Interviewer: The target is thioredoxin from Bacillota, with this sequence: MLTITTNSFENDVLRADKPVLVDFWAQWCPYCRRIAPAFDKVGEQYADTLISGKINYDEEPQLIERFGIDTIPTLLLFKDGKVLGSVVAPASKAAIEAFIKETLAQ

The starting minibinder has this sequence: GAAIDYRRMAEAYERFLEELKRDASPAFEALVEEFRRLLDLAKNGDPEAREELRRFYRRKIKRIPGMPPALSGDAQ

Here is the predicted structure of the unmutated complex.
């Protein structure tokens, strides 16, 4: 599980050899806290096919602005340096898994 | 737009916080305490607190899914 910052973003995400699943989160966000265990489990389960990482909303304002993050938590799936898809506030592990499958199948 | 009803905003947020009780954390409680402080000052007419409350809402409160719409008209 990566901690992705503005300084590391190009290497961690844009230059990655696999799709990168990214969770935009904040400490004060109750839904971010709720989904974190499910996101972590997905990261472990899908480690062969995905890189998983987190971007802190308070610490990385340039990334928040760059990707137009309005609501948290928001998950983005990157592939080949591009946003392939997004989902706002997934409520379960199953919702995260459905997002991954649907986004990669397009 | 509509003037802010700080009393109704405070009431809506208390109901919302009750719904989020199971997810409460020290960081969330600190956010709530700061929000309540700003609301109290804003209800008493403090113009600097009103401006701070608007920034606090935009930066944090608005970002939480399903938040009460008490300040949604402030973006007019």
């Amino acid at each position: 599980m990566l901690t992705i910052t503005t300084n590391s973003f190009e290497n961690d995400v844009l230059r990655a050899d696999k799709p990168v699943l990214v969770d935009f989160w904040a400490q004060w966000c109750p839904y971010c806290r709720r989904i974190a265990p499910a996101f972590d489990k997905v990261g472990e389960q899908y480690a062969d096919t995905l890189i998983s990482g987190k971007i802190n909303y308070d610490e990385e304002p340039q990334l928040i602005e760059r990707f137009g993050i309005d609501t948290i938590p928001t998950l983005l799936l990157f592939k080949d340096g591009k946003v392939l898809g997004s989902v706002v506030a997934p409520a379960s592990k199953a919702a995260i898994e459905a997002f991954i499958k649907e986004t990669l199948a397009q | 737009g509509a003037a802010i009803d700080y009393r109704r905003m405070a009431e809506a947020y208390e109901r919302f916080l009750e719904e989020l009780k199971r997810d409460a954390s020290p960081a969330f409680e600190a956010l709530v305490e700061e929000f309540r402080r700003l609301l109290d000052l804003a209800k008493n007419g403090d113009p600097e607190a009103r401006e701070e409350l608007r920034r606090f809402y935009r930066r944090k409160i608005k970002r939480i899914p399903g938040m009460p719409p008490a300040l949604s008209g402030d973006a007019q």

Designer: All structures and binding effects here are computed predictions, untested by experiment.

Interviewer: The first round mutates binder Ser72 to Ala, at a loop position with no steady target contact. Does that improve the fit?

Designer: No, predicted binding is about the same, so the starting design remains the parent sequence. Ala72 doesn't engage the target either.

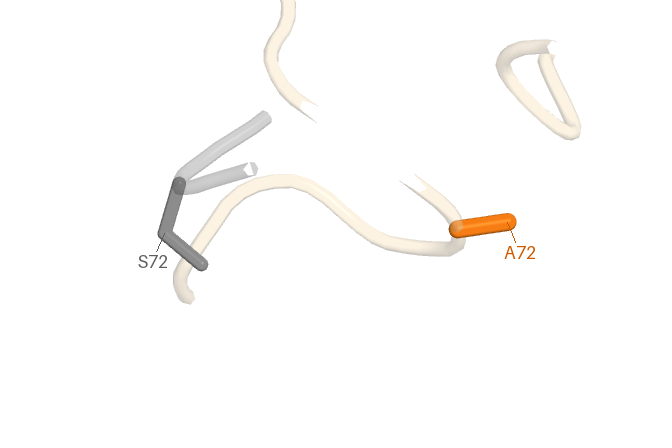
Ser72 to Ala, with the old side chain gray and the new one orange; target residues, blue in close-ups, are too distant to appear here. Throughout, dashed lines are the polar contacts of just the one model drawn; the description keeps to bonds found in a majority of the models.

Interviewer: Next come Lys62 to Tyr and Arg63 to Glu, in binder helix 3. Lys62 grazes target Asp70. Arg63 forms a salt bridge with Asp70 and hydrogen bonds to the target's Tyr57 and the backbones of Asp70 and Ile72. What do these mutations do?

Designer: They severely impair predicted binding, and no reliable complex emerges. Placing a negative charge beside Asp70 is a likely cause, though Tyr62 may contribute.

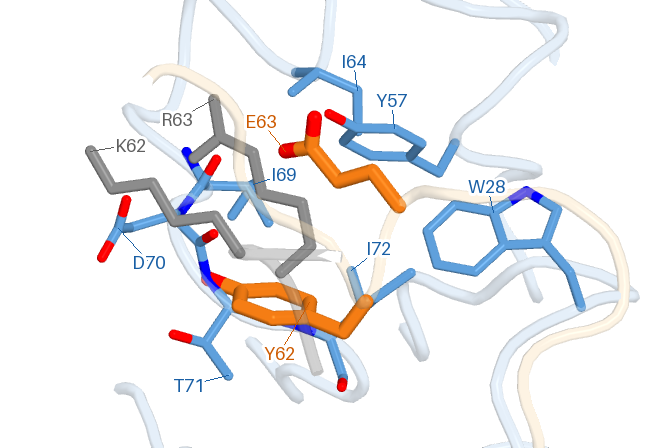
Lys62 to Tyr and Arg63 to Glu, overlaid on the parent's pose near target Tyr57, Asp70 and Ile72.

Interviewer: Binder Lys60, also in helix 3, rests against target Trp28. Would taking Lys60 to Tyr improve our hit?

Designer: Yes, it's a predicted improvement, and it becomes the parent sequence. Tyr60 still meets Trp28, and binder Arg63 gains a hydrogen bond to the backbone of target Ile69. An aromatic ring may suit the flat tryptophan better than a flexible lysine does in this setting.

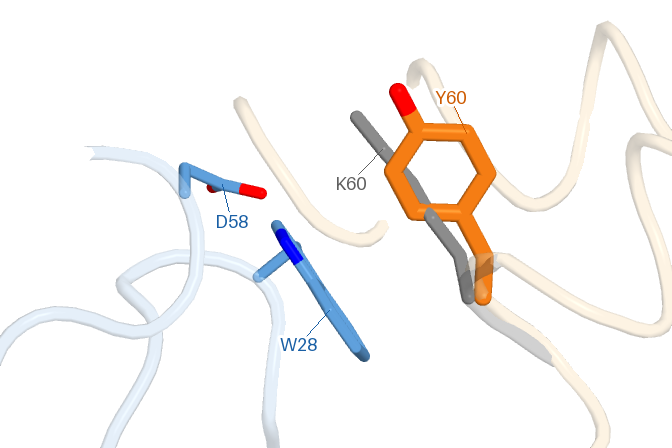
Lys60 to Tyr, with target Trp28 and Asp58.

Interviewer: Binder Arg63 now touches target Trp28, Tyr57, Ile69, Asp70 and Ile72. Does Arg63 to Tyr improve complementarity?

Designer: No, modeled binding is far worse, with no convincing placement on the target. Tyrosine lacks the positive charge and probably cannot replace arginine's spread of hydrogen bond donors.

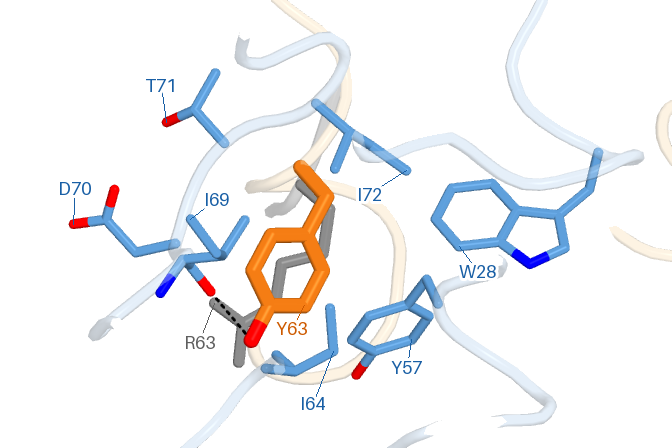
Arg63 to Tyr, among target residues including Tyr57, Ile69 and Asp70.

Interviewer: Binder Ser25, in a loop, lies against target Arg33, while Arg59 in helix 3 has a backbone hydrogen bond with target Tyr57. Explain what Ser25 to Thr and Arg59 to Phe do together.

Designer: They greatly weaken predicted binding and leave the pose uncertain. Branched threonine might strain the loop, or phenylalanine might suit the polar surroundings poorly. This round cannot separate the two.

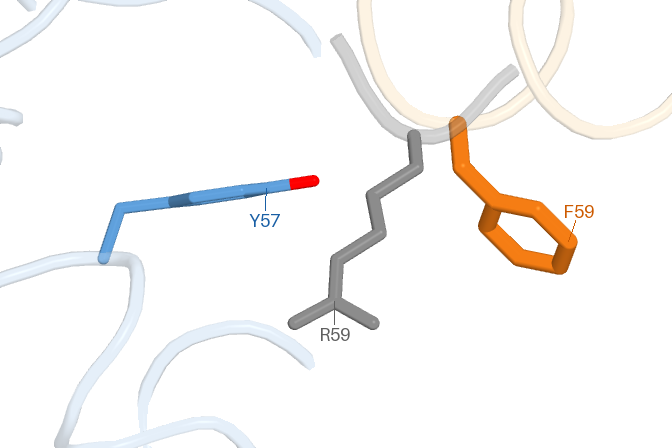
Arg59 to Phe, overlaid on the parent's pose beside target Tyr57.

Interviewer: Binder Lys62 only brushes target Asp70 and Thr71. Would Lys62 to Arg give us a better design?

Designer: No, it's predicted to be a lateral change and isn't kept. Arginine preserves the charge and makes the same glancing contacts.

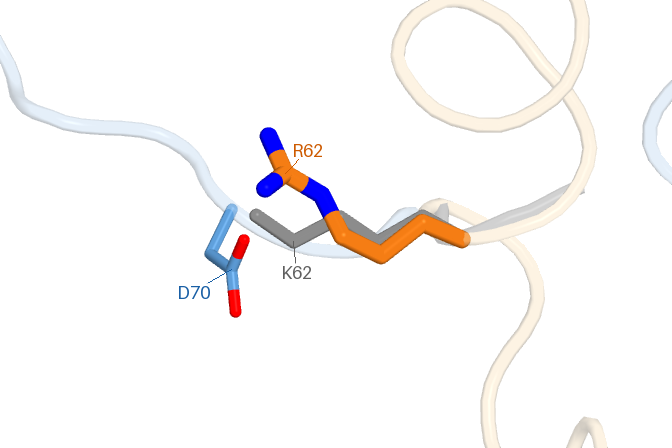
Lys62 to Arg, beside target Asp70.

Interviewer: Back to binder Arg63, with its bonds to target Tyr57 and the loop around Asp70. Does Arg63 to Ala improve the interface?

Designer: No, computed binding worsens, and the binder has no dependable pose. Alanine is unlikely to clash, which suggests that the arginine side chain's own interactions matter.

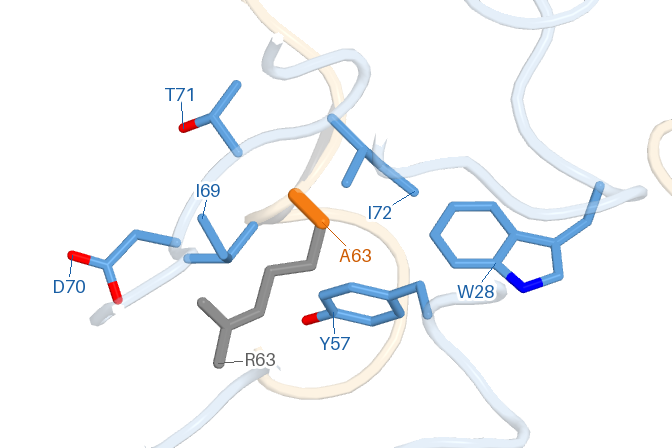
Arg63 to Ala, with target Trp28, Tyr57 and Ile69 through Ile72.

Interviewer: Leu31, in binder helix 2, sits against target Trp28. How does Leu31 to Trp affect binding?

Designer: It sharply impairs predicted binding, with no trustworthy arrangement of the complex. Several binder side chains already surround Trp28, so there may be no room for another large ring.

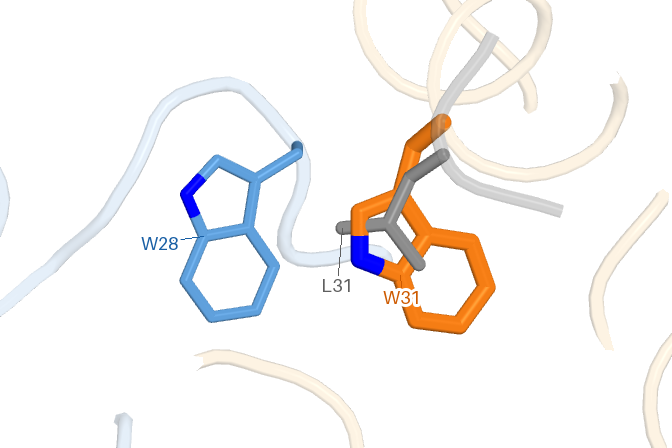
Leu31 to Trp, next to target Trp28.

Interviewer: This round pairs Ala24 to Pro with Lys62 to Arg. In the binder, loop residue Ala24 has no steady target contact, and Lys62 skims target Asp70 and Thr71. Would this variant improve on the parent sequence?

Designer: Yes, it's a large predicted improvement, and both mutations carry forward. Pro24 makes no steady contact either, but Arg62 forms a salt bridge with Asp70. Binder Glu19 now meets target Pro30 and hydrogen bonds to target Tyr31, while binder Leu20 leaves both and binder Asp23 leaves Pro30.

Since Arg62 alone makes little difference, the gain appears to need Pro24, by itself or in combination. Proline may stiffen the loop and change how helix 1 meets the target.

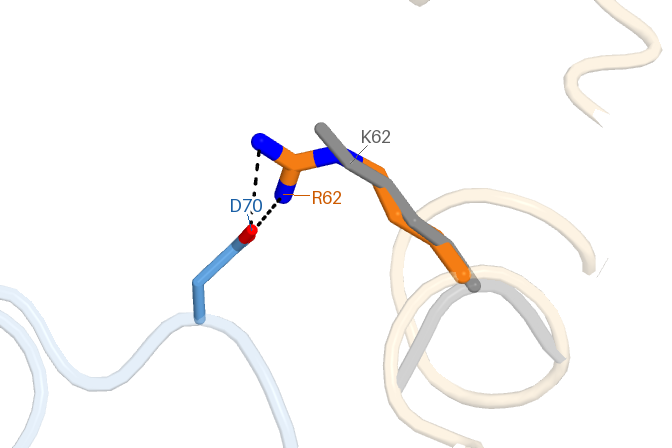
Lys62 to Arg, shown with target Asp70.

Interviewer: Binder Ile64, in the loop after helix 3, contacts target Trp28 and Tyr31. Does Ile64 to Met make a better match?

Designer: Yes, predicted binding improves, and Met64 joins the parent sequence. It keeps both contacts and also reaches target Pro30. A longer, unbranched hydrophobic chain probably follows this ring-lined surface more closely.

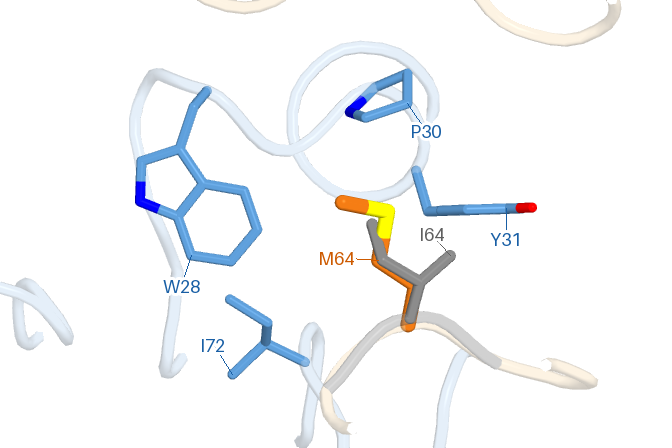
Ile64 to Met, with target Trp28, Pro30, Tyr31 and Ile72.

Interviewer: Glu19, in binder helix 1, lies against target Tyr31, hydrogen bonds to it, and now forms a salt bridge with target Arg34. What does Glu19 to Tyr do?

Designer: It impairs modeled binding. Tyr19 trades those interactions for contact with target Pro30, and binder Met64 loses touch with Tyr31. Binder Asp23 picks up Pro30 and a salt bridge to Arg34, apparently without making up the loss. The bulky ring may disrupt packing around Tyr31.

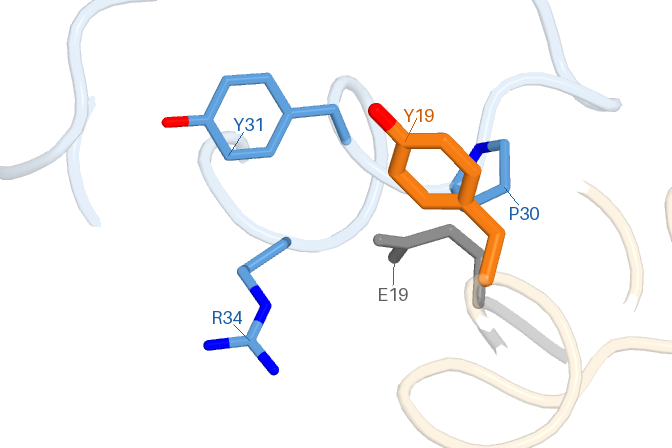
Glu19 to Tyr, with target Pro30, Tyr31 and Arg34.

Interviewer: In binder helix 2, Ala27 touches target Gln27 and Trp28, and Phe28 covers target Trp28 and Pro30. Would Ala27 to Ser with Phe28 to Lys improve our hit?

Designer: No, that's a major predicted setback, without a well-defined pose. Both mutations add polarity against a largely nonpolar patch. Losing the phenyl ring is a plausible cause, but serine's part isn't isolated.

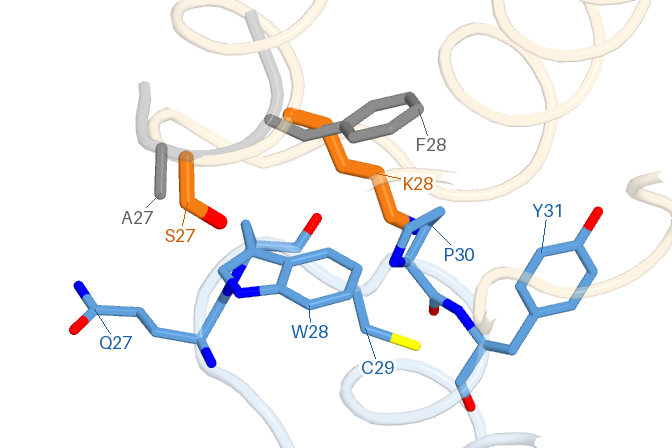
Ala27 to Ser and Phe28 to Lys, overlaid on the parent's pose near target Gln27 through Tyr31.

Interviewer: Arg55, in binder helix 3, has no lasting contact with the target. Does Arg55 to Glu improve complementarity?

Designer: No, expected binding is essentially unchanged, so Arg55 stays. Glu55 also sits outside the interface, probably explaining why the charge reversal is tolerated.

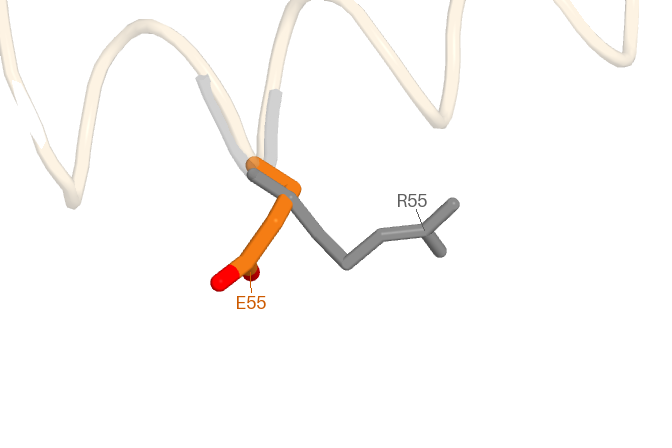
Arg55 to Glu, with no target residue near enough to draw.

Interviewer: Lys43, in binder helix 2, also lacks a steady partner on the target. What is the effect of Lys43 to Arg?

Designer: It leaves predicted binding about where it is and isn't adopted. Arginine keeps the charge and finds no partner either.

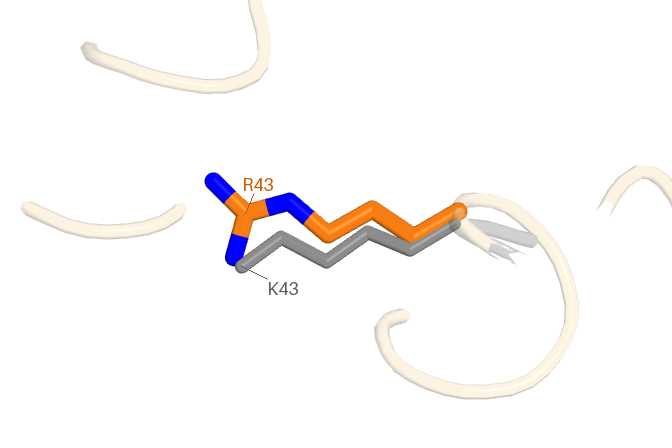
Lys43 to Arg, with no target residue close enough to show.

Interviewer: Binder Ala27 contacts target Gln27 and Trp28, and binder Tyr60 meets that same tryptophan. Would Ala27 to Glu with Tyr60 to Lys be a better choice?

Designer: No, the prediction is a sideways move, and the parent sequence stands. Glu27 touches only Gln27, while Lys60 still reaches Trp28. Binder Arg63 and Met64 gain packing against target Asp70 and Cys29, respectively. The hydrogen bonds from binder Glu19 to target Tyr31 and from Arg63 to target Tyr57 disappear, as does a salt bridge between binder Arg59 and target Asp58.

Undoing the earlier tyrosine gain thus has little net cost here. Glu27 or the intervening mutations may compensate, but the contacts don't settle it.

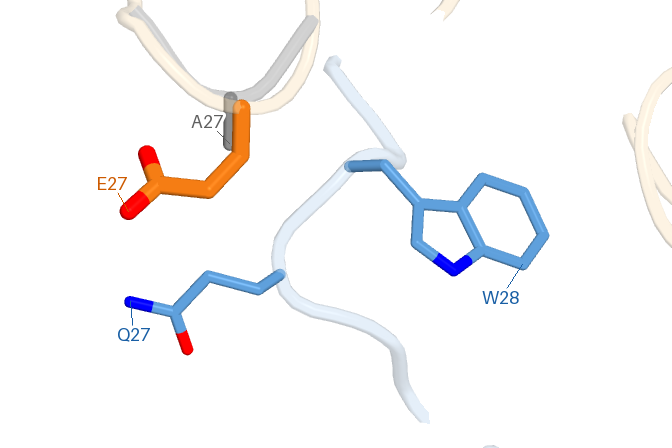
Ala27 to Glu, beside target Gln27 and Trp28.

Interviewer: Binder Phe28 lies over target Trp28 and Pro30, and binder Arg59 bonds with target Tyr57 and Asp58. Do Phe28 to Ala and Arg59 to Ile improve the fit?

Designer: No, computed binding is much worse, and the binder cannot be placed with confidence. The pair removes an aromatic contact and a salt-bridging charge, so either loss, or both, could be responsible.

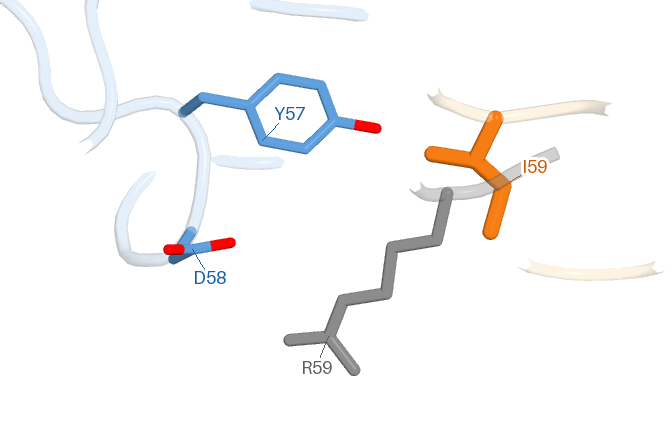
Arg59 to Ile, overlaid on the parent's pose with target Tyr57 and Asp58.

Interviewer: Consider binder Glu19 again, engaging target Tyr31 and Arg34. Explain what Glu19 to Leu does.

Designer: It leaves predicted binding roughly unchanged, so Glu19 stays. Leucine gives up the hydrogen bond and salt bridge but still rests against Tyr31. Since tyrosine here loses that contact and fares worse, packing against Tyr31 may matter more than charge.

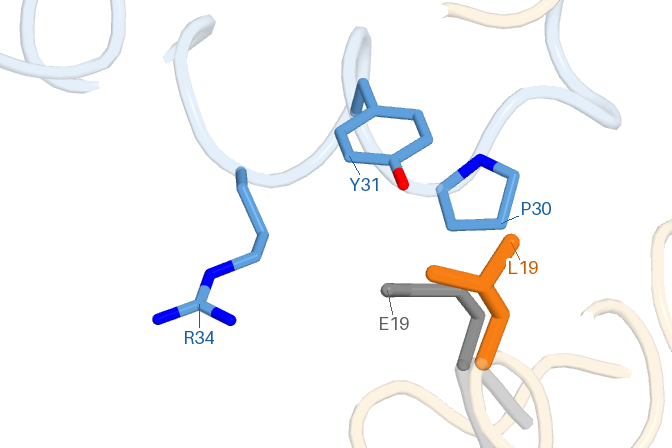
Glu19 to Leu, with target Pro30, Tyr31 and Arg34.

Interviewer: Which design comes out best overall?

Designer: The one carrying Ala24 to Pro, Lys60 to Tyr, Lys62 to Arg and Ile64 to Met. Its predicted binding is far better than the starting design's, and its interface is modeled with confidence.

Its sequence is: GAAIDYRRMAEAYERFLEELKRDPSPAFEALVEEFRRLLDLAKNGDPEAREELRRFYRRYIRRMPGMPPALSGDAQ

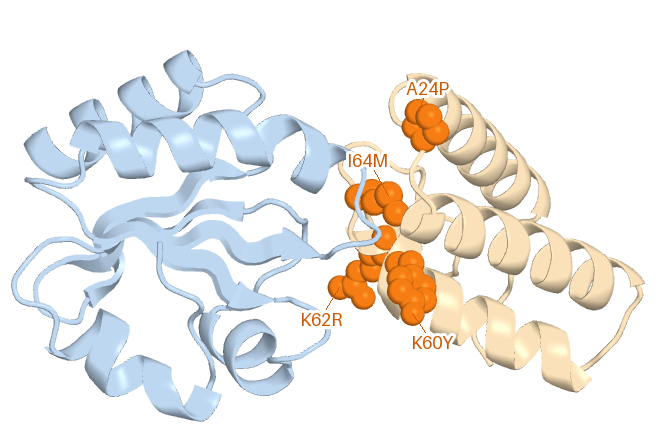
The final complex, with the target pale blue, the binder pale orange and the side chains that differ from the start as orange spheres.

Interviewer: What does this target want from a binder?

Designer: The predictions favor well-fitted nonpolar cover over target Trp28, Pro30 and Tyr31. Binder Ala27, Phe28, Leu31 and Tyr60 surround the tryptophan, flexible Met64 spans the patch, and Pro65 meets Tyr31. Binder position 19 accepts glutamate or leucine, both of which keep contact with Tyr31.

They also favor arginine at binder position 63, pairing with target Asp70 and hydrogen bonding to the nearby backbone. Binder Arg59 adds a salt bridge to target Asp58, though, like Phe28, it is only ever changed alongside another residue. Proline at binder position 24, introduced with Arg62, seems to help indirectly; Arg62's own salt bridge isn't a steady feature of the final model.

The predictions argue against replacing binder Arg63, putting bulky rings at positions 19 or 31, and combinations that remove Phe28 or Arg59. Mutations tried outside the interface, at binder positions 43, 55 and 72, offer little expected benefit.